# Mutating a minibinder against Catellatospora RaiA

The target was the ribosome-associated translation inhibitor RaiA from Catellatospora, or possibly one domain of it.

Target sequence: MTSPVLADHPVQVRTYGRVPAELISYAARKVEVVLRHAPAPVLLVRIKLSHDRGAAPSEACVRVDVDVNGADVHVRAAAPTLIEAVDLMQRRLRARVQRVHRR

The starting binder had 79 residues: MKLSEKEAEELAENILNALGIAVRNGEISAPNIVIIQNIPLDPEEKAYAEKVYKVAEEEFEKEFGIKVKFILGDEEEEQ

Here is the predicted structure of the unmutated complex.
């Protein structure tokens, strides 16, 4: 029987520019889906969301830093929308997290 | 940019509603969540928003047992 472990890791979400409230939750959910299957304990999650920061519209950007048992995993993704950037980030995060536990 | 009382309440409510759904669905289970919104606000707008956020943070923790902290920052992301 697998109980969901209440993670001990804090989650920090930092936004720059116009980031809709629902996208904060979306990004956090997409990251946590990946980390549920991490091969080692997750100690910290930091998410950065950027969109429409200046006078002109700009591409949406997502950066994620995860501490997997002392190993730093960093992913970035950019796309025309935050949803697309988060989805791309999730695919890249999944790939990088699996490499941390390559043995 | 100015935040009315209603706009500040709606902002915090929308964020916390979305997080609450994710917590109920087991999609987020972190014991602490810090949200840092870097939006340049004048001091009066910031003080008002922080007051509203503090009430919402307390209610969220009461319902879910998860500490949520809203921070209104004024940093720009490095280019």
């Amino acid at each position: 029987m697998t109980s969901p472990v209440l993670a001990d890791h804090p989650v920090q979400v930092r936004t720059y520019g116009r980031v809709p409230a629902e996208l904060i939750s979306y990004a956090a959910r997409k990251v946590e889906v990946v980390l549920r299957h991490a091969p080692a304990p997750v100690l910290l999650v930091r998410i950065k969301l950027s969109h429409d920061r200046g006078a002109a519209p700009s591409e949406a950007c997502v950066r994620v830093d995860v501490d997997v048992n002392g190993a730093d995993v960093h992913v970035r993704a950019a796309a025309p929308t935050l949803i697309e950037a988060v989805d791309l980030m999730q695919r890249r995060l999944r790939a990088r997290v699996q490499r941390v536990h390559r043995r | 940019m100015k935040l009315s009382e209603k706009e500040a309440e709606e902002l915090a409510e929308n964020i916390l509603n979305a997080l609450g759904i994710a917590v109920r669905n087991g999609e987020i289970s972190a014991p602490n969540i810090v949200i840092i919104q870097n939006i340049p606000l004048d001091p009066e707008e910031k003080a008002y928003a922080e007051k509203v956020y503090k009430v919402a943070e307390e209610e969220f923790e009461k319902e879910f047992g998860i500490k949520v902290k809203f921070i209104l920052g004024d940093e720009e992301e490095e280019q």

The site comprised a target strand (V11 to Y16), a helix face (A21 to R36) and nearby loop residues, including D8 to P10 and R53. The binder paired its first strand with the target's, laid its first helix and the following loop against the target helix, and reached R14 and R53 with an acidic tail.

All structures, and every verdict on whether binding rose, fell or held, were computed rather than measured. Each variant was built on the incumbent, the best design up to that point. Mutations always refer to the binder.

## A30S and A49L

Binder loop residue A30 lay against target V11, while A49, in the second helix, had no stable target contact. The variant showed improved predicted binding and became the incumbent. S30 kept the V11 contact and added a hydrogen bond to the backbone of target H9; L49 stayed off the interface. A small hydroxyl anchoring the loop seemed the likelier cause, though the leucine could have helped the fold.

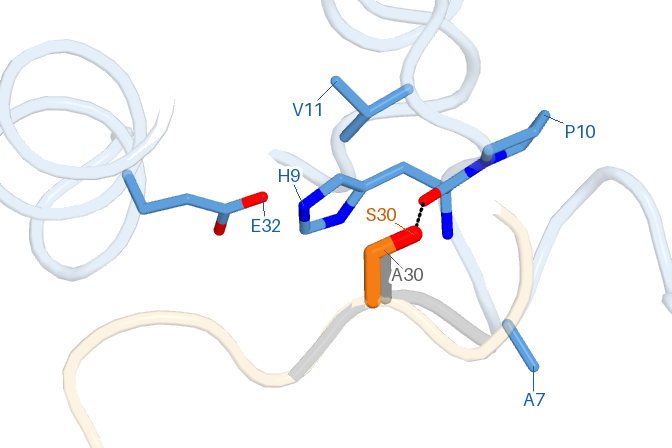
A30S near target H9 and V11, with the old side chain gray, the new one orange and target residues blue. Throughout, dashed lines are the polar contacts of just the one model drawn; the text goes by what most predictions agree on, which may be fewer bonds.

## I15G and E77K

Helix residue I15 rested on target A21 and I24. In the tail, E77 touched target Y16, hydrogen-bonded to S50 and formed a salt bridge with R53. Modelled binding moved downward, and the incumbent stayed. G15 only grazed A21, and K77 paired with target D52 instead, while binder E75 lost its bridge to target R14. Removing a hydrophobic side chain and reversing a well-matched charge could each have hurt.

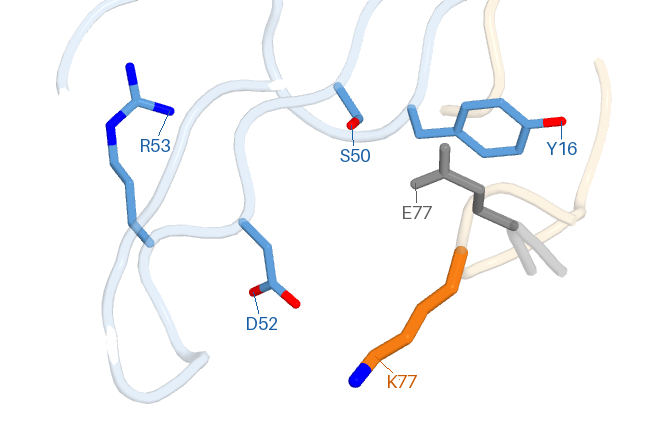
E77K with target Y16, S50, D52 and R53.

## M1F and L19Q

The terminal M1 brushed target R18, and helix residue L19 sat against target S25. The target was predicted to find this variant a far looser partner. F1 still only brushed R18, but Q19 had no stable contact, and the binder shifted, losing its helix contacts with target A21, I24 and S25. The polar glutamine may have unseated that helix.

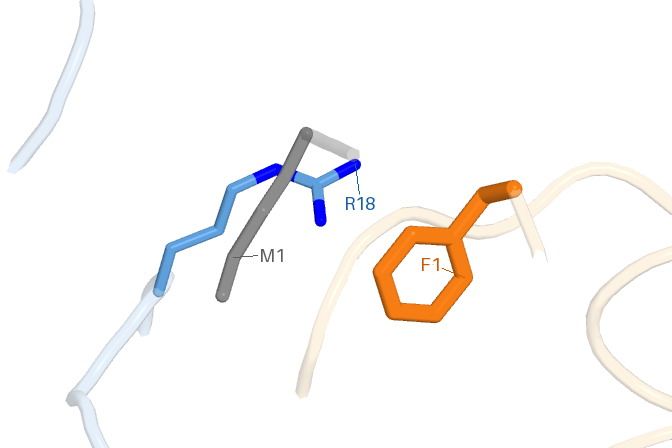
M1F near target R18, with the old binder laid onto the new pose.

## I33M and E75Q

Strand residue I33 was in marginal contact with target V11, and E75 formed the salt bridge to target R14. The pair was roughly binding-neutral in the prediction and was not kept. M33 packed against V11, while Q75 only skimmed R14 and Y16. Either the bridge mattered little or the new packing offset its loss.

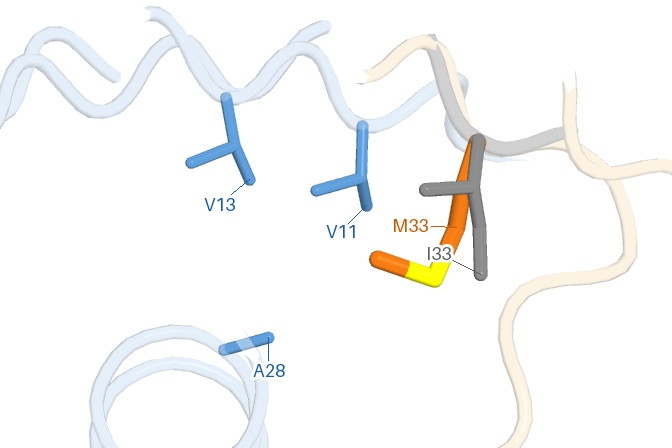
I33M with target V11, V13 and A28.

## L19I and S30G

L19 contacted target S25, and S30 held the target's H9 backbone and V11. This variant showed reduced predicted binding. I19 hardly reached S25, G30 lost both the hydrogen bond and the packing, and binder N32 left target P10. That fitted a useful role for the serine, although the β-branched isoleucine may also have suited the helix less well.

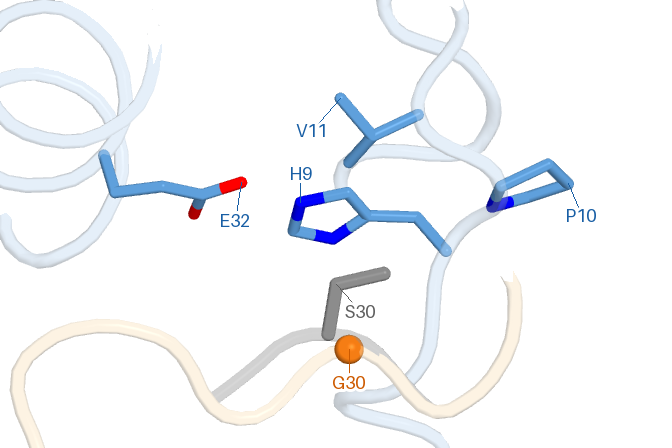
S30G with target H9, P10 and V11.

## I36L and E75Y

I36 lay across target Q12 and R14, its backbone bonded to V13 and T15; E75 paired with R14. Per the model, binding fell below the incumbent's. L36 preserved all of those contacts, but Y75 found no lasting partner, and binder E77 lost target Y16, S50 and R53. Since E75Q had given up the R14 bridge without net cost, the wider release of the tail was the more plausible explanation.

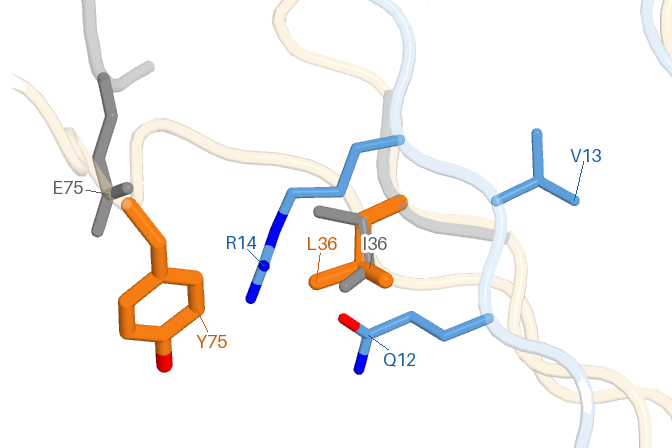
I36L and E75Y with target Q12, V13 and R14.

## P31T and Q37P

Loop residue P31 leaned on target D8, and strand residue Q37 lightly touched target T15 and I24. The prediction made this a much looser partner, with no reliable bound arrangement from which to read contacts. Proline lacks a backbone NH and fits poorly within a strand, so P37 may have disrupted the pairing, while T31 may have loosened the preceding loop.

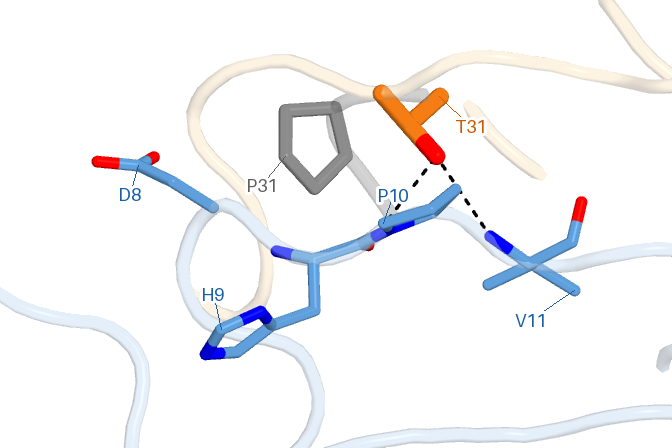
P31T with target D8, H9, P10 and V11.

## N14Y and A22L

In the first helix, N14 grazed target A21 and A22 sat against target R29. Together the mutations were a large predicted loss. Y14 packed on A21 and L22 still met R29, but binder A18 and L19 lost target S25, and binder E27 lost its packing on R29. The bulkier side chains probably kept the helices from fitting closely.

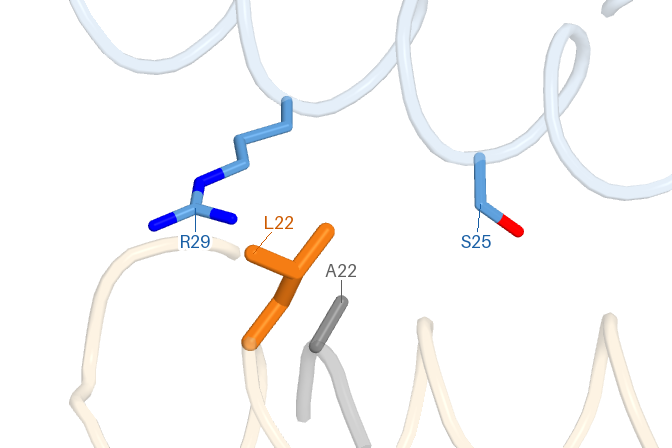
A22L with target S25 and R29.

## G26T and N32Q

Loop residue G26 just reached target R36, while N32 touched target P10 and made a backbone hydrogen bond with V11. The variant showed sharply reduced predicted binding, and no convincing complex emerged. Glycine permits turns that threonine resists, which was one possible reason, but the two mutations could not be separated.

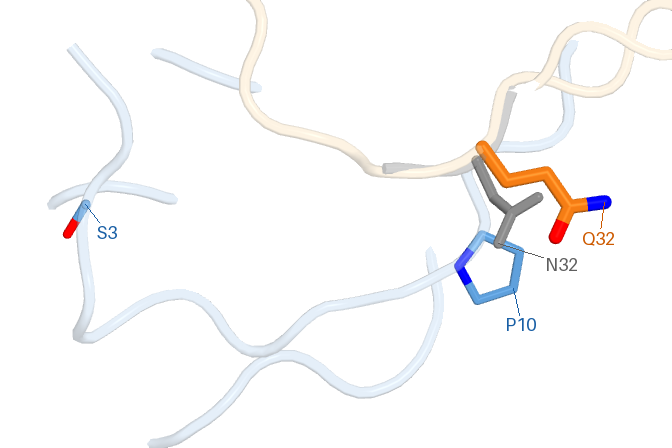
N32Q with target S3 and P10.

## L19A and E77R

L19 met target S25, and E77 engaged target Y16, S50 and R53. Computed binding moved steeply downward. A19 had no steady contact, R77 only brushed Y16, and the binder shifted, its A22 and I28 leaving target R29. Binder E78 picked up target Y16, K48 and R63, which evidently did not compensate. Both a truncated helix side chain and a positive charge near R53 were plausible liabilities.

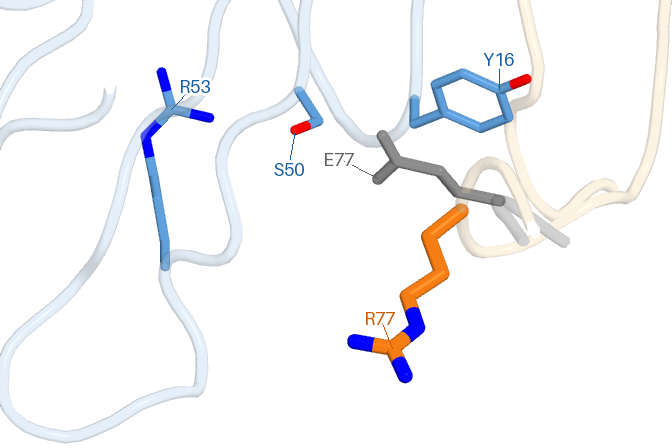
E77R with target Y16, S50 and R53.

## L19S and I28L

L19 lay on target S25, and loop residue I28 nestled against target A28 and R29. The target was expected to find this a far weaker partner. The binder moved: S19 made no stable contact, L28 went to target V42, and binder A22 and E27 lost their packing on R29. Changing two hydrophobic side chains along the target helix apparently undid the fit.

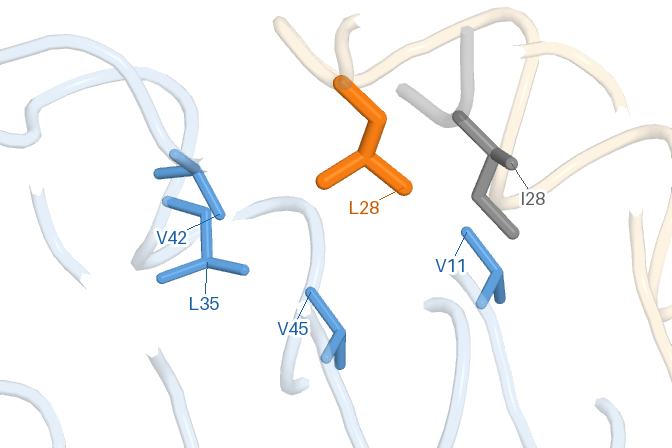
I28L with target V11, L35, V42 and V45, the old binder laid onto the new pose.

## I15Y and E77W

I15 covered target A21 and I24, and E77 held target Y16, S50 and R53. The aromatic pair was a predicted loss for binding. Y15 added target T15 and a hydrogen bond to the V19 backbone, while W77 spread over target Y16, K48, S50, C61 and R63. The broader contact may not have repaid the loss of the glutamate's salt bridge and hydrogen bond.

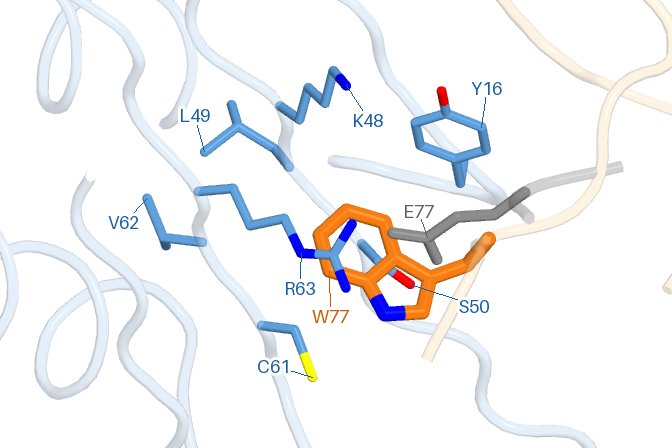
E77W with target Y16, K48, S50, C61 and R63.

## E27S and K67E

Loop residue E27 packed against target R29 and formed a salt bridge with it; K67, in the second strand, had no regular target contact. The variant showed weaker predicted binding. S27 still touched R29 but could not pair with its charge, and binder A22 lost R29 too. E67 remained off the interface, so the missing bridge was the likelier cause.

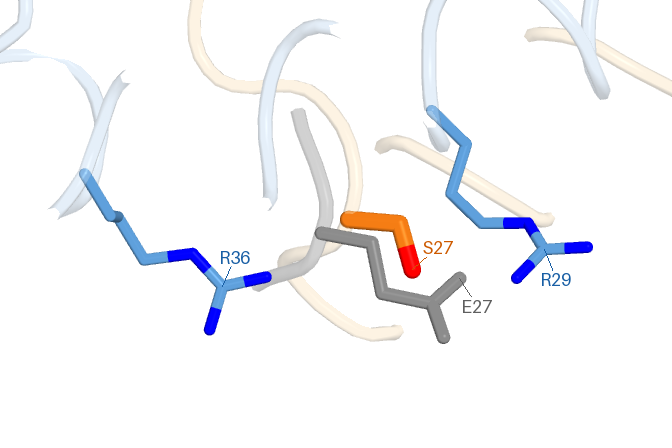
E27S with target R29 and R36.

## L19M and E27R

L19 touched target S25, and E27 paired with target R29. Modelled binding went down. In a shifted complex, M19 lay on target V11, V31 and E32, while R27 only skimmed target A40 to L43. Repulsion from R29 could have driven the move, although every earlier variant at position 19 had also fared worse.

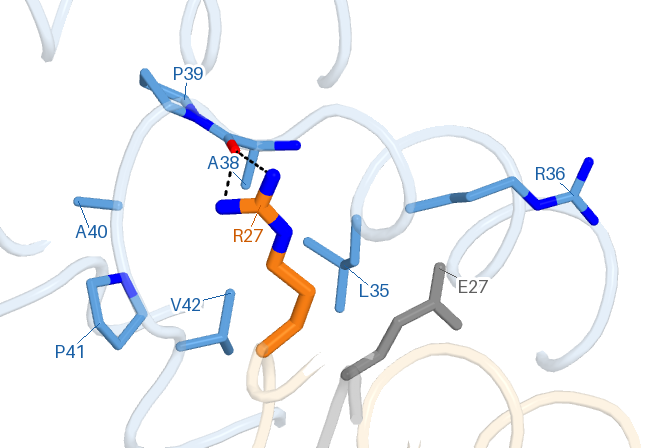
E27R with target R36, A40, P41 and V42, the old binder laid onto the new pose.

## I15V and V34S

I15 contacted target A21 and I24. Strand residue V34 lay against target Q12, with backbone hydrogen bonds to V11 and V13. This was predicted to be a much looser partner. V15 kept only A21, and S34 retained all the valine's contacts, so the contacts hardly explained so large a drop. Serine's weaker preference for strands, and valine's for helices, may have contributed.

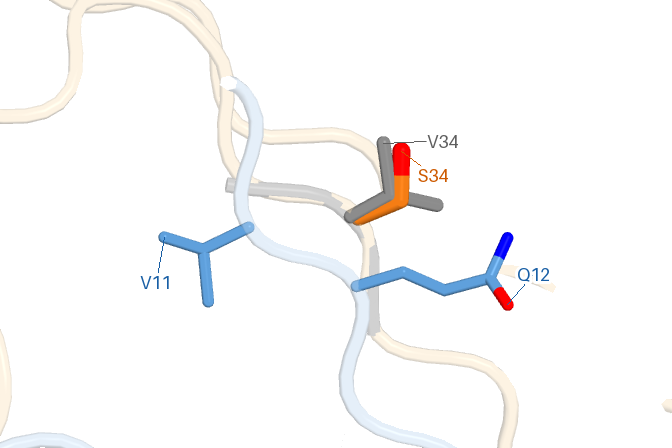
V34S with target V11 and Q12.

## I28T and N38D

I28 rested on target A28 and R29. N38 hydrogen-bonded to the target's T15 backbone, through both main chain and side chain, and touched Y16. The pair was a large computed loss, leaving no dependable pose. Threonine offered less hydrophobic surface, and aspartate lacked asparagine's side-chain hydrogen-bond donor; either could have been responsible.

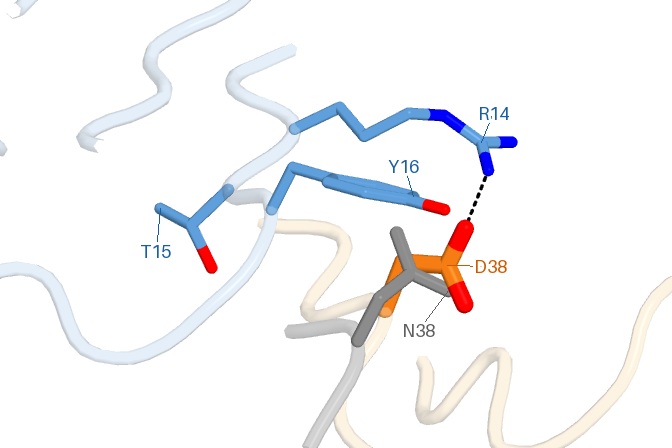
N38D with target R14, T15 and Y16.

## V34T and I39L

V34 paired with target V11 and V13 and touched Q12, while I39, further along the strand, had no stable contact. The variant showed improved predicted binding and became the incumbent. T34 made the same contacts, and L39 just grazed target G17, so the contacts gave little explanation. Unlike serine, threonine kept the β-branching that favors strands, and its hydroxyl may have suited the polar Q12.

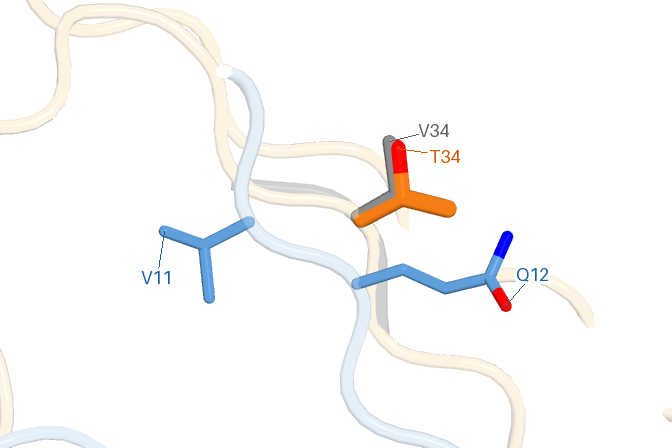
V34T with target V11 and Q12.

## I15L and N32E

I15 packed on target A21 and I24, and N32 touched target P10 and bonded to the V11 backbone. Per the model, binding moved upward, and both mutations were kept. L15 retained only A21 and E32 only its backbone bond, while binder L19 left target S25. However, binder A18 gained target A21, I35 gained V13, and E75 hydrogen-bonded to Y16. Helix-favoring leucine may have allowed better seating, but neither mutation was tested alone.

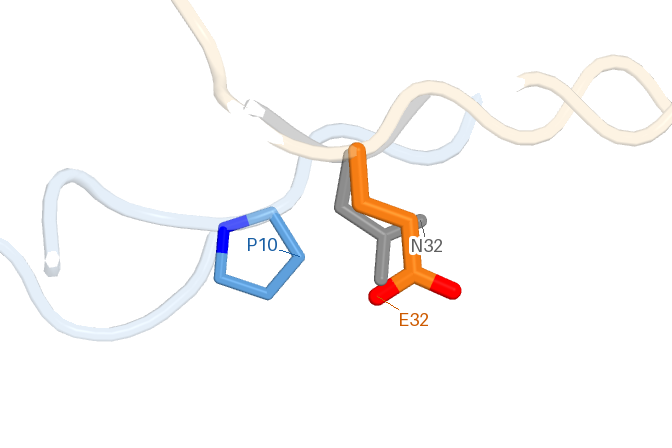
N32E with target P10.

## The final design

The best design carried I15L, A30S, N32E, V34T, I39L and A49L. It was predicted to bind far better than the start, with a confidently modelled interface.

Final sequence: MKLSEKEAEELAENLLNALGIAVRNGEISSPEITIIQNLPLDPEEKAYLEKVYKVAEEEFEKEFGIKVKFILGDEEEEQ

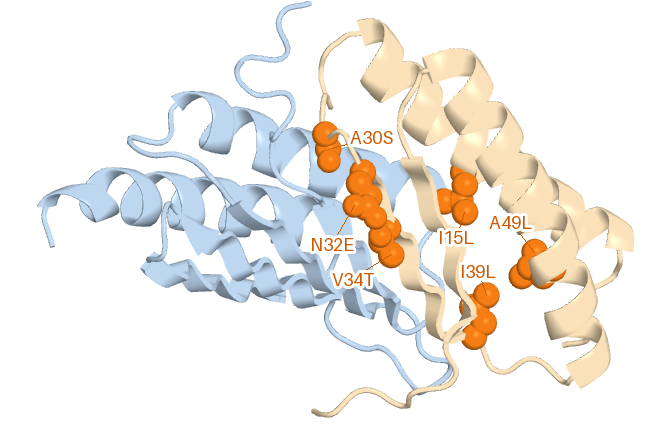
The final complex, with the target pale blue, the binder pale orange and side chains differing from the start as orange spheres.

## What the target wanted

Because mutations came in pairs, these preferences were inferences. The predictions favored an intact strand through binder positions 32, 34, 36 and 38, hydrogen-bonded to target V11, V13 and T15. It did best with β-branched residues at 34 and 36, hydrophobic I35 against target V13 and I24, and asparagine at 38.

Along the target helix, they favored leucine at binder position 15, small alanines at 18 and 22, and isoleucine at 28. Leucine at 19 was worth keeping despite losing its contact, since every variant replacing it fared worse. The loop did best with G26, P31 and a serine at 30 reaching the target's H9 backbone. Glutamates at 27 and 77 matched target R29 and R53, whereas the bridge from 75 to target R14 seemed more negotiable.

The predictions argued against positive charge at 27 or 77, proline within the pairing strand, and extra bulk that added contacts at the expense of helix fit or a salt bridge.